A binder for this fungal exonuclease domain-containing protein, from Agaricomycetes incertae sedis, has two chemical jobs at once. It must satisfy the backbone hydrogen-bonding groups along a strand edge, and it must cover the largely hydrophobic surface beside it. All structures and binding changes here were computed, and none was checked by measurement.

Target: MSKLTSPTPALIIGLACTVVGVGPGGSTHMLASVAVVDYRGQTLLDTYVQPTMQVSDYRTATTGIVEGHLAPGSAMRFQDVQARVADLMKGKVVVGHSLWLDLSGTRVADAGAPEL

Starting design: MKKEYSIERLLKVIEEVKKEQGGQEGLAPSKSFREAAKQLIKLENSGYISEDRPRIIKINLPEDDPDLKSREGKIELIRDIVIFLAPVLEKLQR

Co-folded model of the target and the binder:
């Protein structure tokens, strides 16, 4: 059962985001990790993201993220991640969880995201 | 001829792909996969896909599974969904 009459739908990619806490009580989400996988399961991007606000709660017990991961020597700048993700997502069907990535006023998540 | 994909046909195709993949337990449809597959059908039934913006399939993660709260667990769940969705879509389109 190995017949494939046409290419698999290469439009499907996966986006996994992990956030840390910023602001009082660490309740506000800040993007801290992004991974993109393609329809064959290959990793197209897997990076930590430098926060744009001071982190008040790394949420390490669940995320595994610690301060060193988000340091400039280990993490990409948010703007560079934003540009790379926007390029990878262009024209794609993106599978993800609670995606909200505002890339310079461009939304890459569903506009129906929960009200803040 | 416009193709329309029903939930009943989706479930049948999912079982066919699962059988062709050797019935591996790691590839069995999860609740999150079923949510993603239903949204994919709605996108395909609605017609035109815009080249200007991505189309988003939003899944929910189980709140009580600690492996799925971790960075690595989320990546692997998303990967599993994507690699299984691709052959499902291909078979639906035949």
């Amino acid at each position: 059962m190995s017949k494939l009459t046409s290419p698999t739908p290469a439009l499907i990619i996966g986006l996994a985001c992990t956030v840390v806490g910023v602001g009082p009580g660490g309740s506000t989400h800040m993007l801290a990790s992004v991974a993109v996988v393609d329809y064959r399961g290959q990793t197209l991007l897997d990076t930590y993201v430098q926060p744009t606000m001071q982190v008040s709660d790394y949420r390490t017990a669940t995320t595994g993220i610690v301060e060193g991961h988000l340091a400039p020597g280990s993490a990409m700048r948010f703007q560079d991640v934003q540009a790379r993700v926007a390029d990878l997502m262009k024209g794609k069907v993106v599978v993800g969880h609670s995606l909200w990535l505002d890339l310079s006023g461009t939304r890459v998540a569903d506009a129906g995201a929960p009200e803040l | 001829m416009k193709k329309e994909y029903s939930i009943e046909r989706l479930l049948k195709v999912i079982e066919e792909v699962k059988k062709e993949q050797g019935g591996q337990e790691g590839l069995a449809p999860s609740k999150s996969f079923r949510e993603a597959a239903k949204q994919l059908i709605k996108l395909e039934n609605s017609g035109y896909i815009s080249e200007d913006r991505p189309r988003i399939i939003k899944i929910n993660l189980p709140e009580d599974d600690p492996d799925l709260k971790s960075r690595e667990g989320k990546i692997e769940l998303i990967r599993d969904i994507v690699i299984f969705l691709a052959p499902v879509l291909e078979k639906l389109q035949r």

In this 94-residue minibinder, a strand paired with target Lys92, Val94 and Gly96, while the third helix lay across the neighbouring sheet. Each design was built on, and compared with, the best one so far, called the reference.

## Design 1: K58E, L85K

Binder Lys58 rested on target Ser98, and Leu85 grazed target Ile12 and Val95. The variant was predicted to bind far less strongly. Glu58 still met Ser98 and Lys85 lay against Ile12, but the helix lost contacts with target Pro9, Tyr39 and Val95. A charge among hydrophobic residues was the likelier culprit.

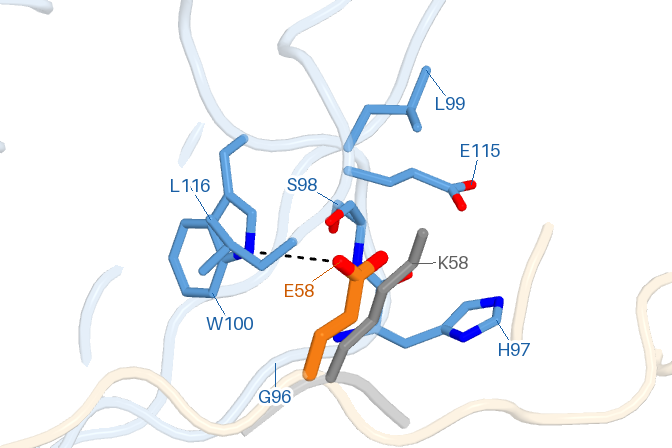
K58E near target Ser98 and Trp100, with the old side chain gray, the new one orange and target residues blue. Each close-up shows one of several predicted models, with close polar atoms joined by dashes; the text counts only contacts that most of the models share.

## Design 2: E44V, K69R, I81V

Binder Glu44 had no steady partner, Lys69 lay against target Thr62, and Ile81 against target Val95. Together, the mutations were predicted to benefit binding, and this became the reference. Val44 brushed target Pro7, Arg69 only grazed Thr62, and Val81 kept Val95, which binder Ile78 now also reached. A smaller residue at 81 may have let the helix settle, though no mutation was isolated.

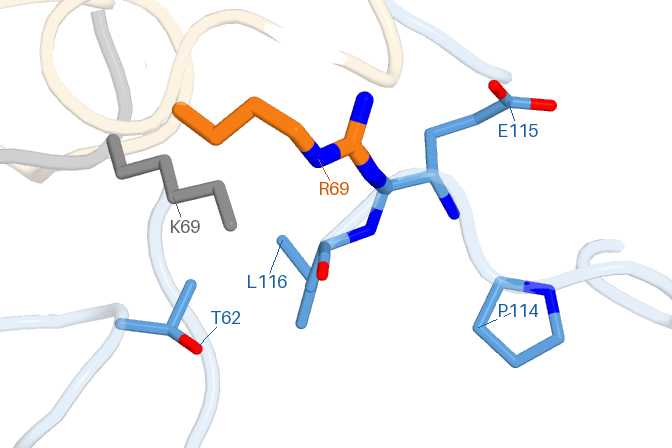
K69R near target Thr62 and Glu115.

## Design 3: L43I, I59V

Binder Leu43 skimmed target Val93, while Ile59 touched target Val95 and made backbone hydrogen bonds with Gly96 and Ser98. Binding probably stayed about the same, so the reference stood. Ile43 sat more firmly on Val93, but Val59 kept only the Gly96 bond. Gains and losses may have cancelled.

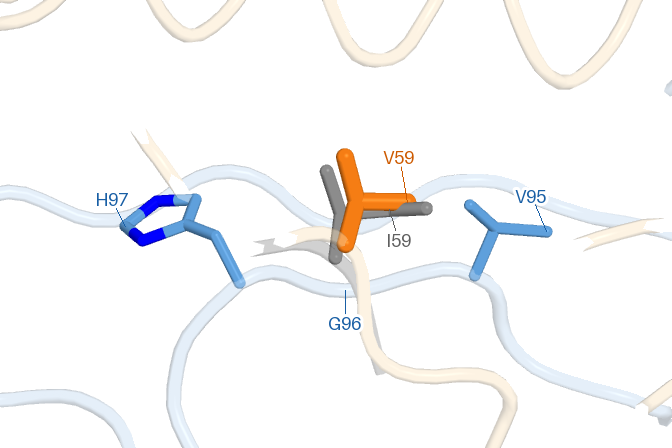
I59V beside target Val95, Gly96 and His97.

## Design 4: K2H, K58E, D65I

Of these binder residues, only Lys58 had a steady partner, target Ser98. The mutations left modelled potency about equal and were not kept. Glu58 grazed target Gly96 and Ser98, while His2 and Ile65 found no partner. This tolerance of charge reversal at 58 pointed back to L85K as the trouble in design 1.

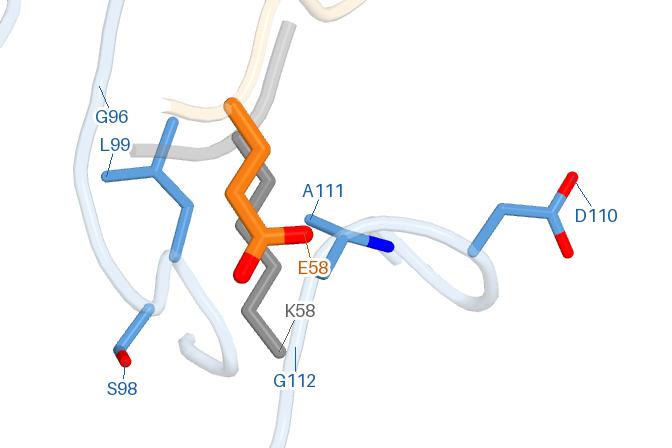
K58E near target Gly96, Ser98 and Leu99.

## Design 5: P54M, V82W, L89M

Binder Pro54 touched target Met89, Val82 nestled among target Ile12, Tyr39 and Val95, and Leu89 covered target Pro7 to Pro9 and Ile12. Incorporating these mutations was predicted to reduce affinity sharply. No reliable binding arrangement emerged, so the new contacts could not be read. Tryptophan may have been too big for the space at 82.

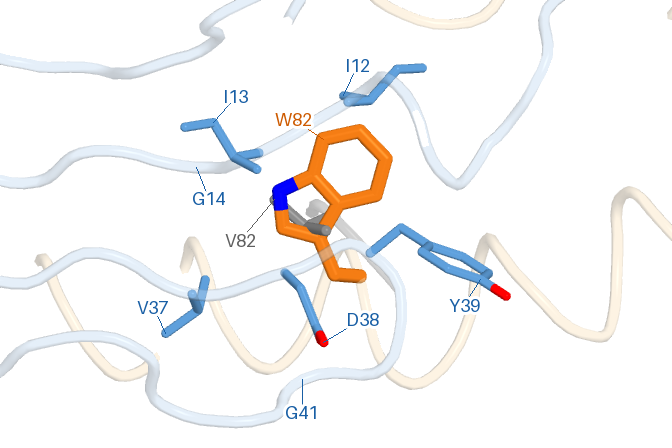
V82W among target Ile12, Val37 and Tyr39.

## Design 6: P54Q, I75V, A86I

Binder Pro54, Ile75 and Ala86 sat on target Met89, Ala35 and Tyr39, respectively. The modelled complex formed less readily. Gln54 and Val75 kept their partners, but Ile86 moved to target Pro9 and Ile12, and binder Leu89 lost Ile12. Extra bulk at 86 may have crowded out its neighbour.

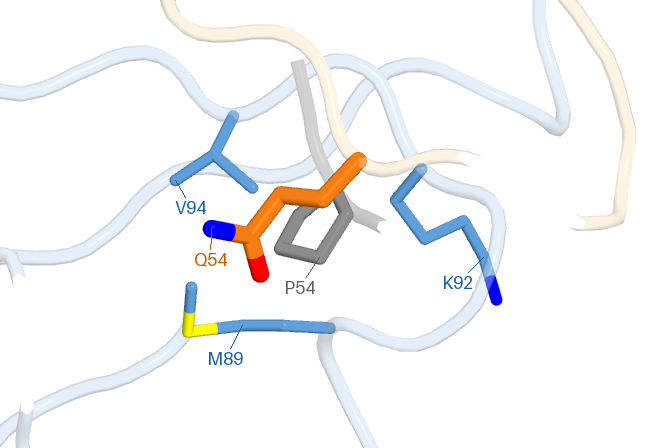
P54Q near target Met89, Lys92 and Val94.

## Design 7: E51T, A86L

Binder Glu51 made a backbone hydrogen bond with target Gly91, and Ala86 touched target Tyr39. Predicted binding was much weaker than the reference's. The binder shifted, putting Thr51 on target Ile12 and Leu86 on Ile12 and Val95, while contacts with target Met89 and Ser33 disappeared. Again, a larger side chain at 86 may have displaced the helix.

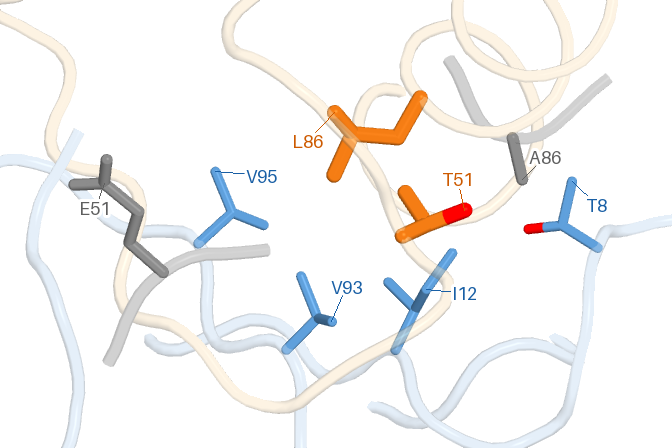
E51T and A86L near target Ile12, Val93 and Val95, with the old binder laid onto the new pose.

## Design 8: S50E, R55A

Binder Ser50 brushed target Gly91, and Arg55 paired through its backbone with target Lys92 and Val94. The mutations were predicted to be roughly neutral and were left behind. Glu50 reached target Ser2, while Ala55 kept both hydrogen bonds and touched target Val93. The pairing apparently did not need arginine's side chain.

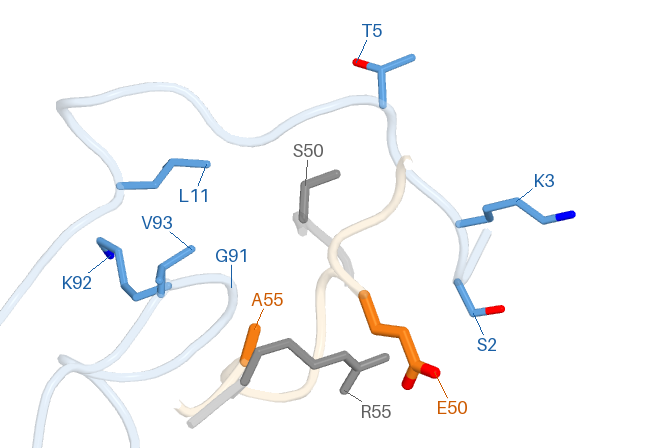
R55A and S50E near target Ser2, Lys92 and Val93.

## Design 9: S70P, L85Y

Binder Ser70 grazed target Thr62, and Leu85 leaned on target Ile12. Binding probably deteriorated greatly. Pro70 still grazed Thr62, Tyr85 only skimmed Ile12 and Val95, and binder Ile78 lost target Val95. Position 85 may suit leucine better than a ring or a charge, although proline could also have strained the loop leading into the helix.

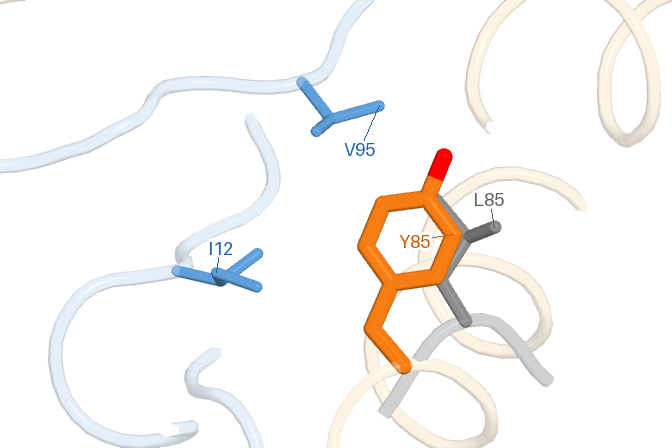
L85Y beside target Ile12 and Val95.

## Design 10: D52I, I57V, V81R

Binder Asp52 had a backbone bond to target Gly91. Ile57 covered target Val93 and Val95 while pairing with Val94 and Gly96, and Val81 also touched Val95. The mutations left the binder far less potent in the model. The pose moved, Ile52 had no partner, Val57 kept only its backbone bonds, and Arg81 hardly reached Val95. Trimming one hydrophobic side chain and charging another plausibly undid the packing there.

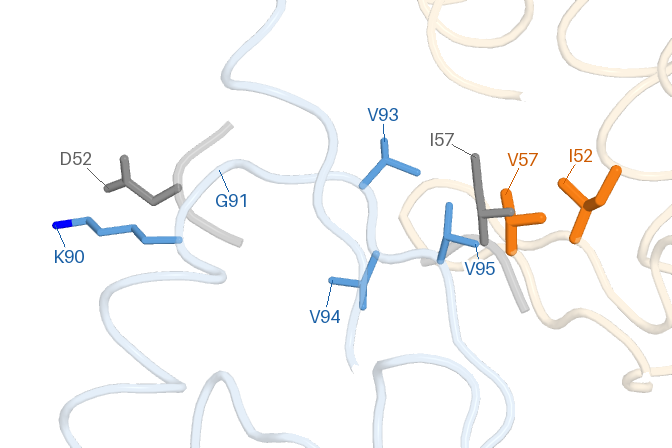
I57V and D52I near target Gly91, Val93 and Val95.

## Design 11: E51L, I57M, R69L

Binder Glu51 bonded to target Gly91, Ile57 gripped the target strand from Val93 to Gly96, and Arg69 brushed target Thr62. Affinity was expected to fall. Leu51 and Leu69 made only glancing contacts, and Met57 lost both Val95 and the Gly96 bond. Isoleucine may combine a branched, strand-favoring shape with reach in a way that neither methionine nor valine does.

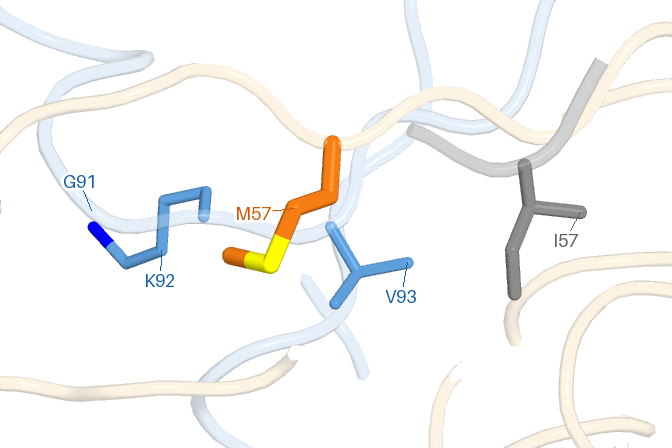
I57M near target Lys92 and Val93, with the old binder laid onto the new pose.

## Design 12: R69E, E76K, V82A

Binder Arg69 grazed target Thr62, Glu76 had no steady partner, and Val82 sat among target Ile12, Tyr39 and Val95. The complex was predicted to form less readily. Glu69 and Lys76 changed little locally, but Ala82 made only light contacts, and the binder's strand slid along its partner. Alanine may have underfilled the site.

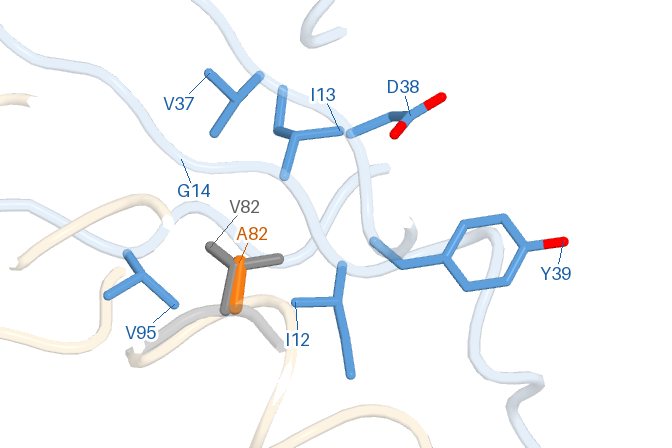
V82A among target Ile12, Tyr39 and Val95.

## Design 13: Y48Q, V82T, L89T

Binder Tyr48 skimmed target Lys3, while Val82 and Leu89 flanked target Ile12, with Leu89 also covering Pro7 to Pro9. The variant was computed to bind far less strongly. Gln48 and Thr89 had no steady contacts, and Thr82 traded target Tyr39 and Val95 for Ile13, Gly14 and Val37. Two polar threonines probably made poor cover for this hydrophobic patch.

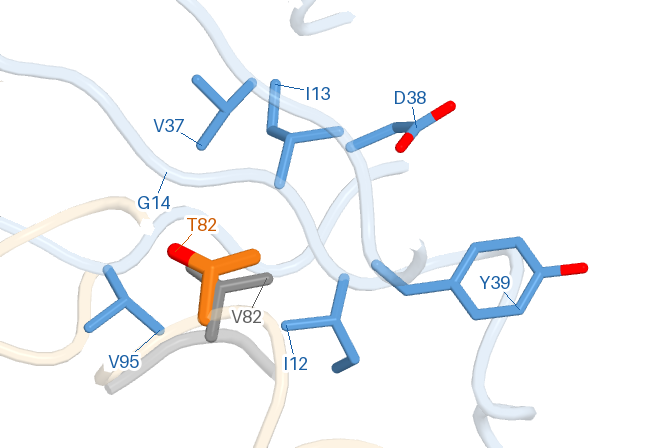
V82T among target Ile12, Gly14 and Val37.

## Design 14: I7L, R55Y

Binder Ile7 had no steady target contact, and Arg55 paired with the backbone of target Lys92 and Val94. These mutations were predicted to benefit binding, making this the new reference. Leu7 still had no partner, while Tyr55 kept the pairing and lay on target Val93. Binder Leu43, Tyr48 and Ile49 also gained contacts with target Pro7, Leu4 and Thr5. Ala55 had touched Val93 without a benefit, so this wider hold on the target's N-terminal segment may have mattered more.

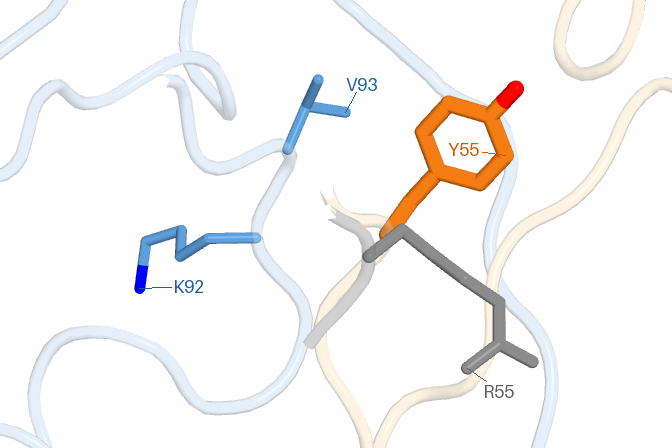
R55Y beside target Lys92 and Val93.

## Design 15: L43I, I59V

Binder Leu43 now touched target Pro7 as well as Val93, and Ile59 bonded to target Gly96. Binding probably deteriorated. Val59 kept its bond, but Ile43 lost Pro7 and binder Ile49 lost target Thr5 and Lys92. The same pair had looked neutral in design 3, perhaps because those contacts were not yet there to lose.

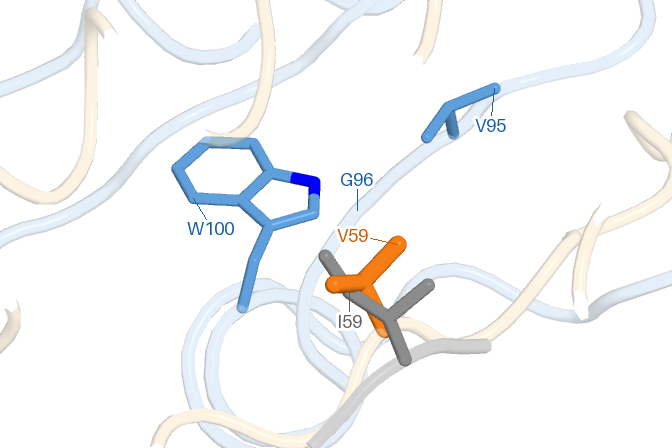
I59V near target Val95, Gly96 and Trp100.

## Design 16: E4K, K12E, E76K

None of these three binder residues touched the target steadily. The charge reversals lowered predicted potency. The new side chains found no partners either, though contacts with target Lys92 and Ser98 were lost elsewhere. The contacts offered no clear explanation.

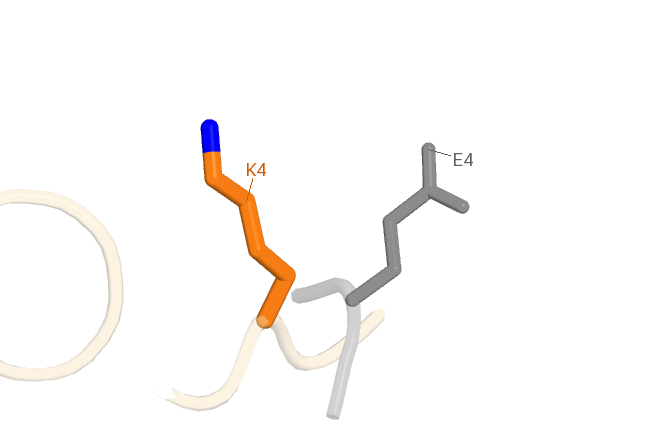
E4K, with no target residue close enough to be drawn.

## Design 17: Y48G, E51D, L61W

Binder Tyr48 rested on target Leu4. Glu51 bonded to the backbone of target Lys3 and Gly91, and Leu61 touched target His97 and Trp100. Affinity was predicted to drop. Gly48 only skimmed the N-terminal segment, Asp51 lost both bonds, and Trp61 kept just His97. Each mutation gave something up, so any could have contributed.

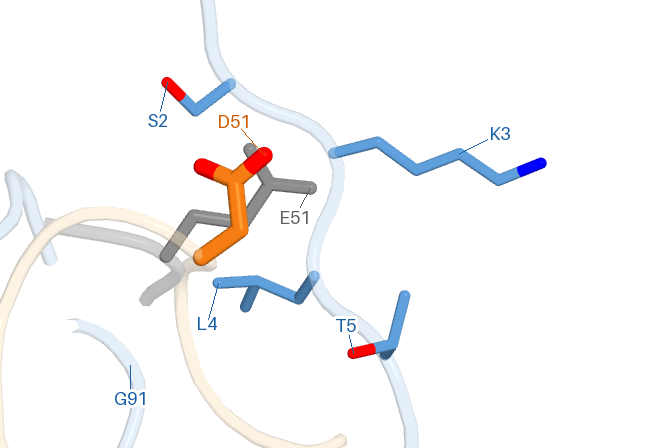
E51D near target Lys3, Thr5 and Gly91.

## Design 18: Y55R, V82A

Binder Tyr55 lay on target Val93, and Val82 on target Ile12, Tyr39 and Val95. The modelled complex formed less readily. Arg55 kept only its backbone pairing, Ala82 again made light contacts, and links to target Lys3 and Pro7 disappeared. Packing probably loosened at both sites.

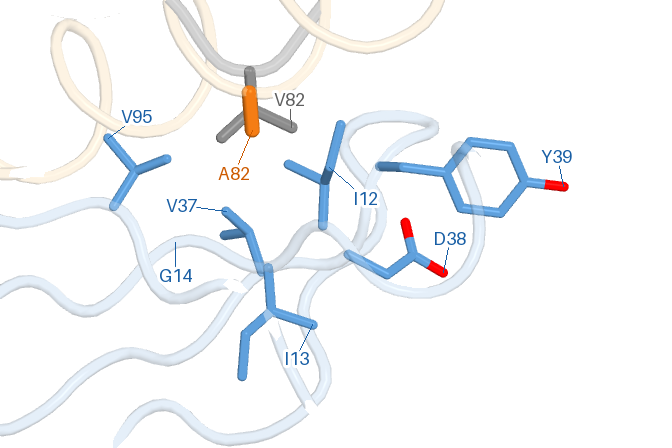
V82A near target Ile12, Gly14 and Tyr39.

## Design 19: Q24L, Y55R

Binder Gln24 had no steady partner, while Tyr55 covered target Val93 and paired with Lys92 and Val94. Predicted binding was far weaker. Leu24 found no partner, Arg55 lost Val93, and binder Leu43 and Ile49 let go of target Pro7 and Thr5. This supported a role for tyrosine, although the size of the drop suggested that Q24L might also have contributed.

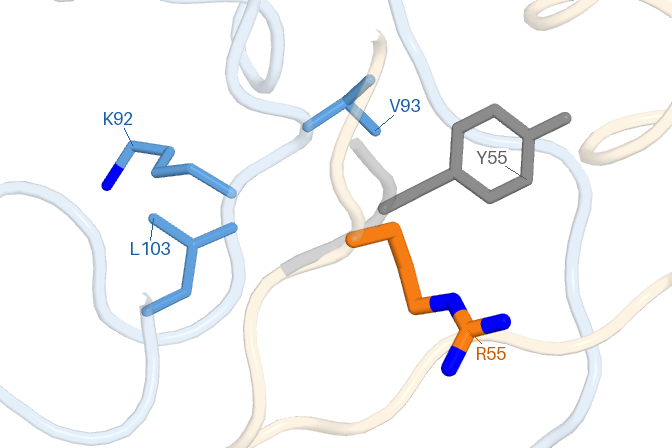
Y55R beside target Lys92 and Val93.

## What this target wants

The best overall was design 14, which carried I7L, E44V, R55Y, K69R and I81V and was predicted to bind better than the starting design.

Final sequence: MKKEYSLERLLKVIEEVKKEQGGQEGLAPSKSFREAAKQLIKLVNSGYISEDRPYIIKINLPEDDPDLRSREGKIELIRDVVIFLAPVLEKLQR

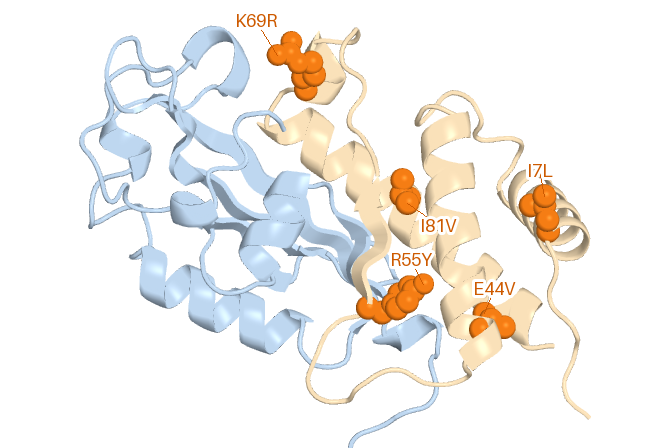
The whole final complex, with the target pale blue, the binder pale orange and side chains that differ from the start as orange spheres.

The predictions favored a binder strand, positions 55 to 59, paired with target Lys92, Val94 and Gly96, with Tyr55 and Ile57 covering target Val93 and Val95. Binder Leu43, Tyr48, Ile49 and Glu51 extended that hold to the target's N-terminal segment. Position 58 tolerated either charge.

On the helix, the models favored closely fitted aliphatic side chains: valine at 81 and 82, leucine at 85 and 89, and a small alanine at 86, against target Pro9, Ile12, Tyr39 and Val95. Binder Ile75 and Ile78 added packing, while Arg71 formed a salt bridge with target Asp46 and Arg79 bonded to the backbone of target Gly41. Those two arginines were never varied.

Since the mutations came in groups, individual preferences remain inferences. The predictions argued against charged or polar residues on the helix's hydrophobic face, extra bulk at 82, 85 or 86, shrinking Val82, and replacing Ile57.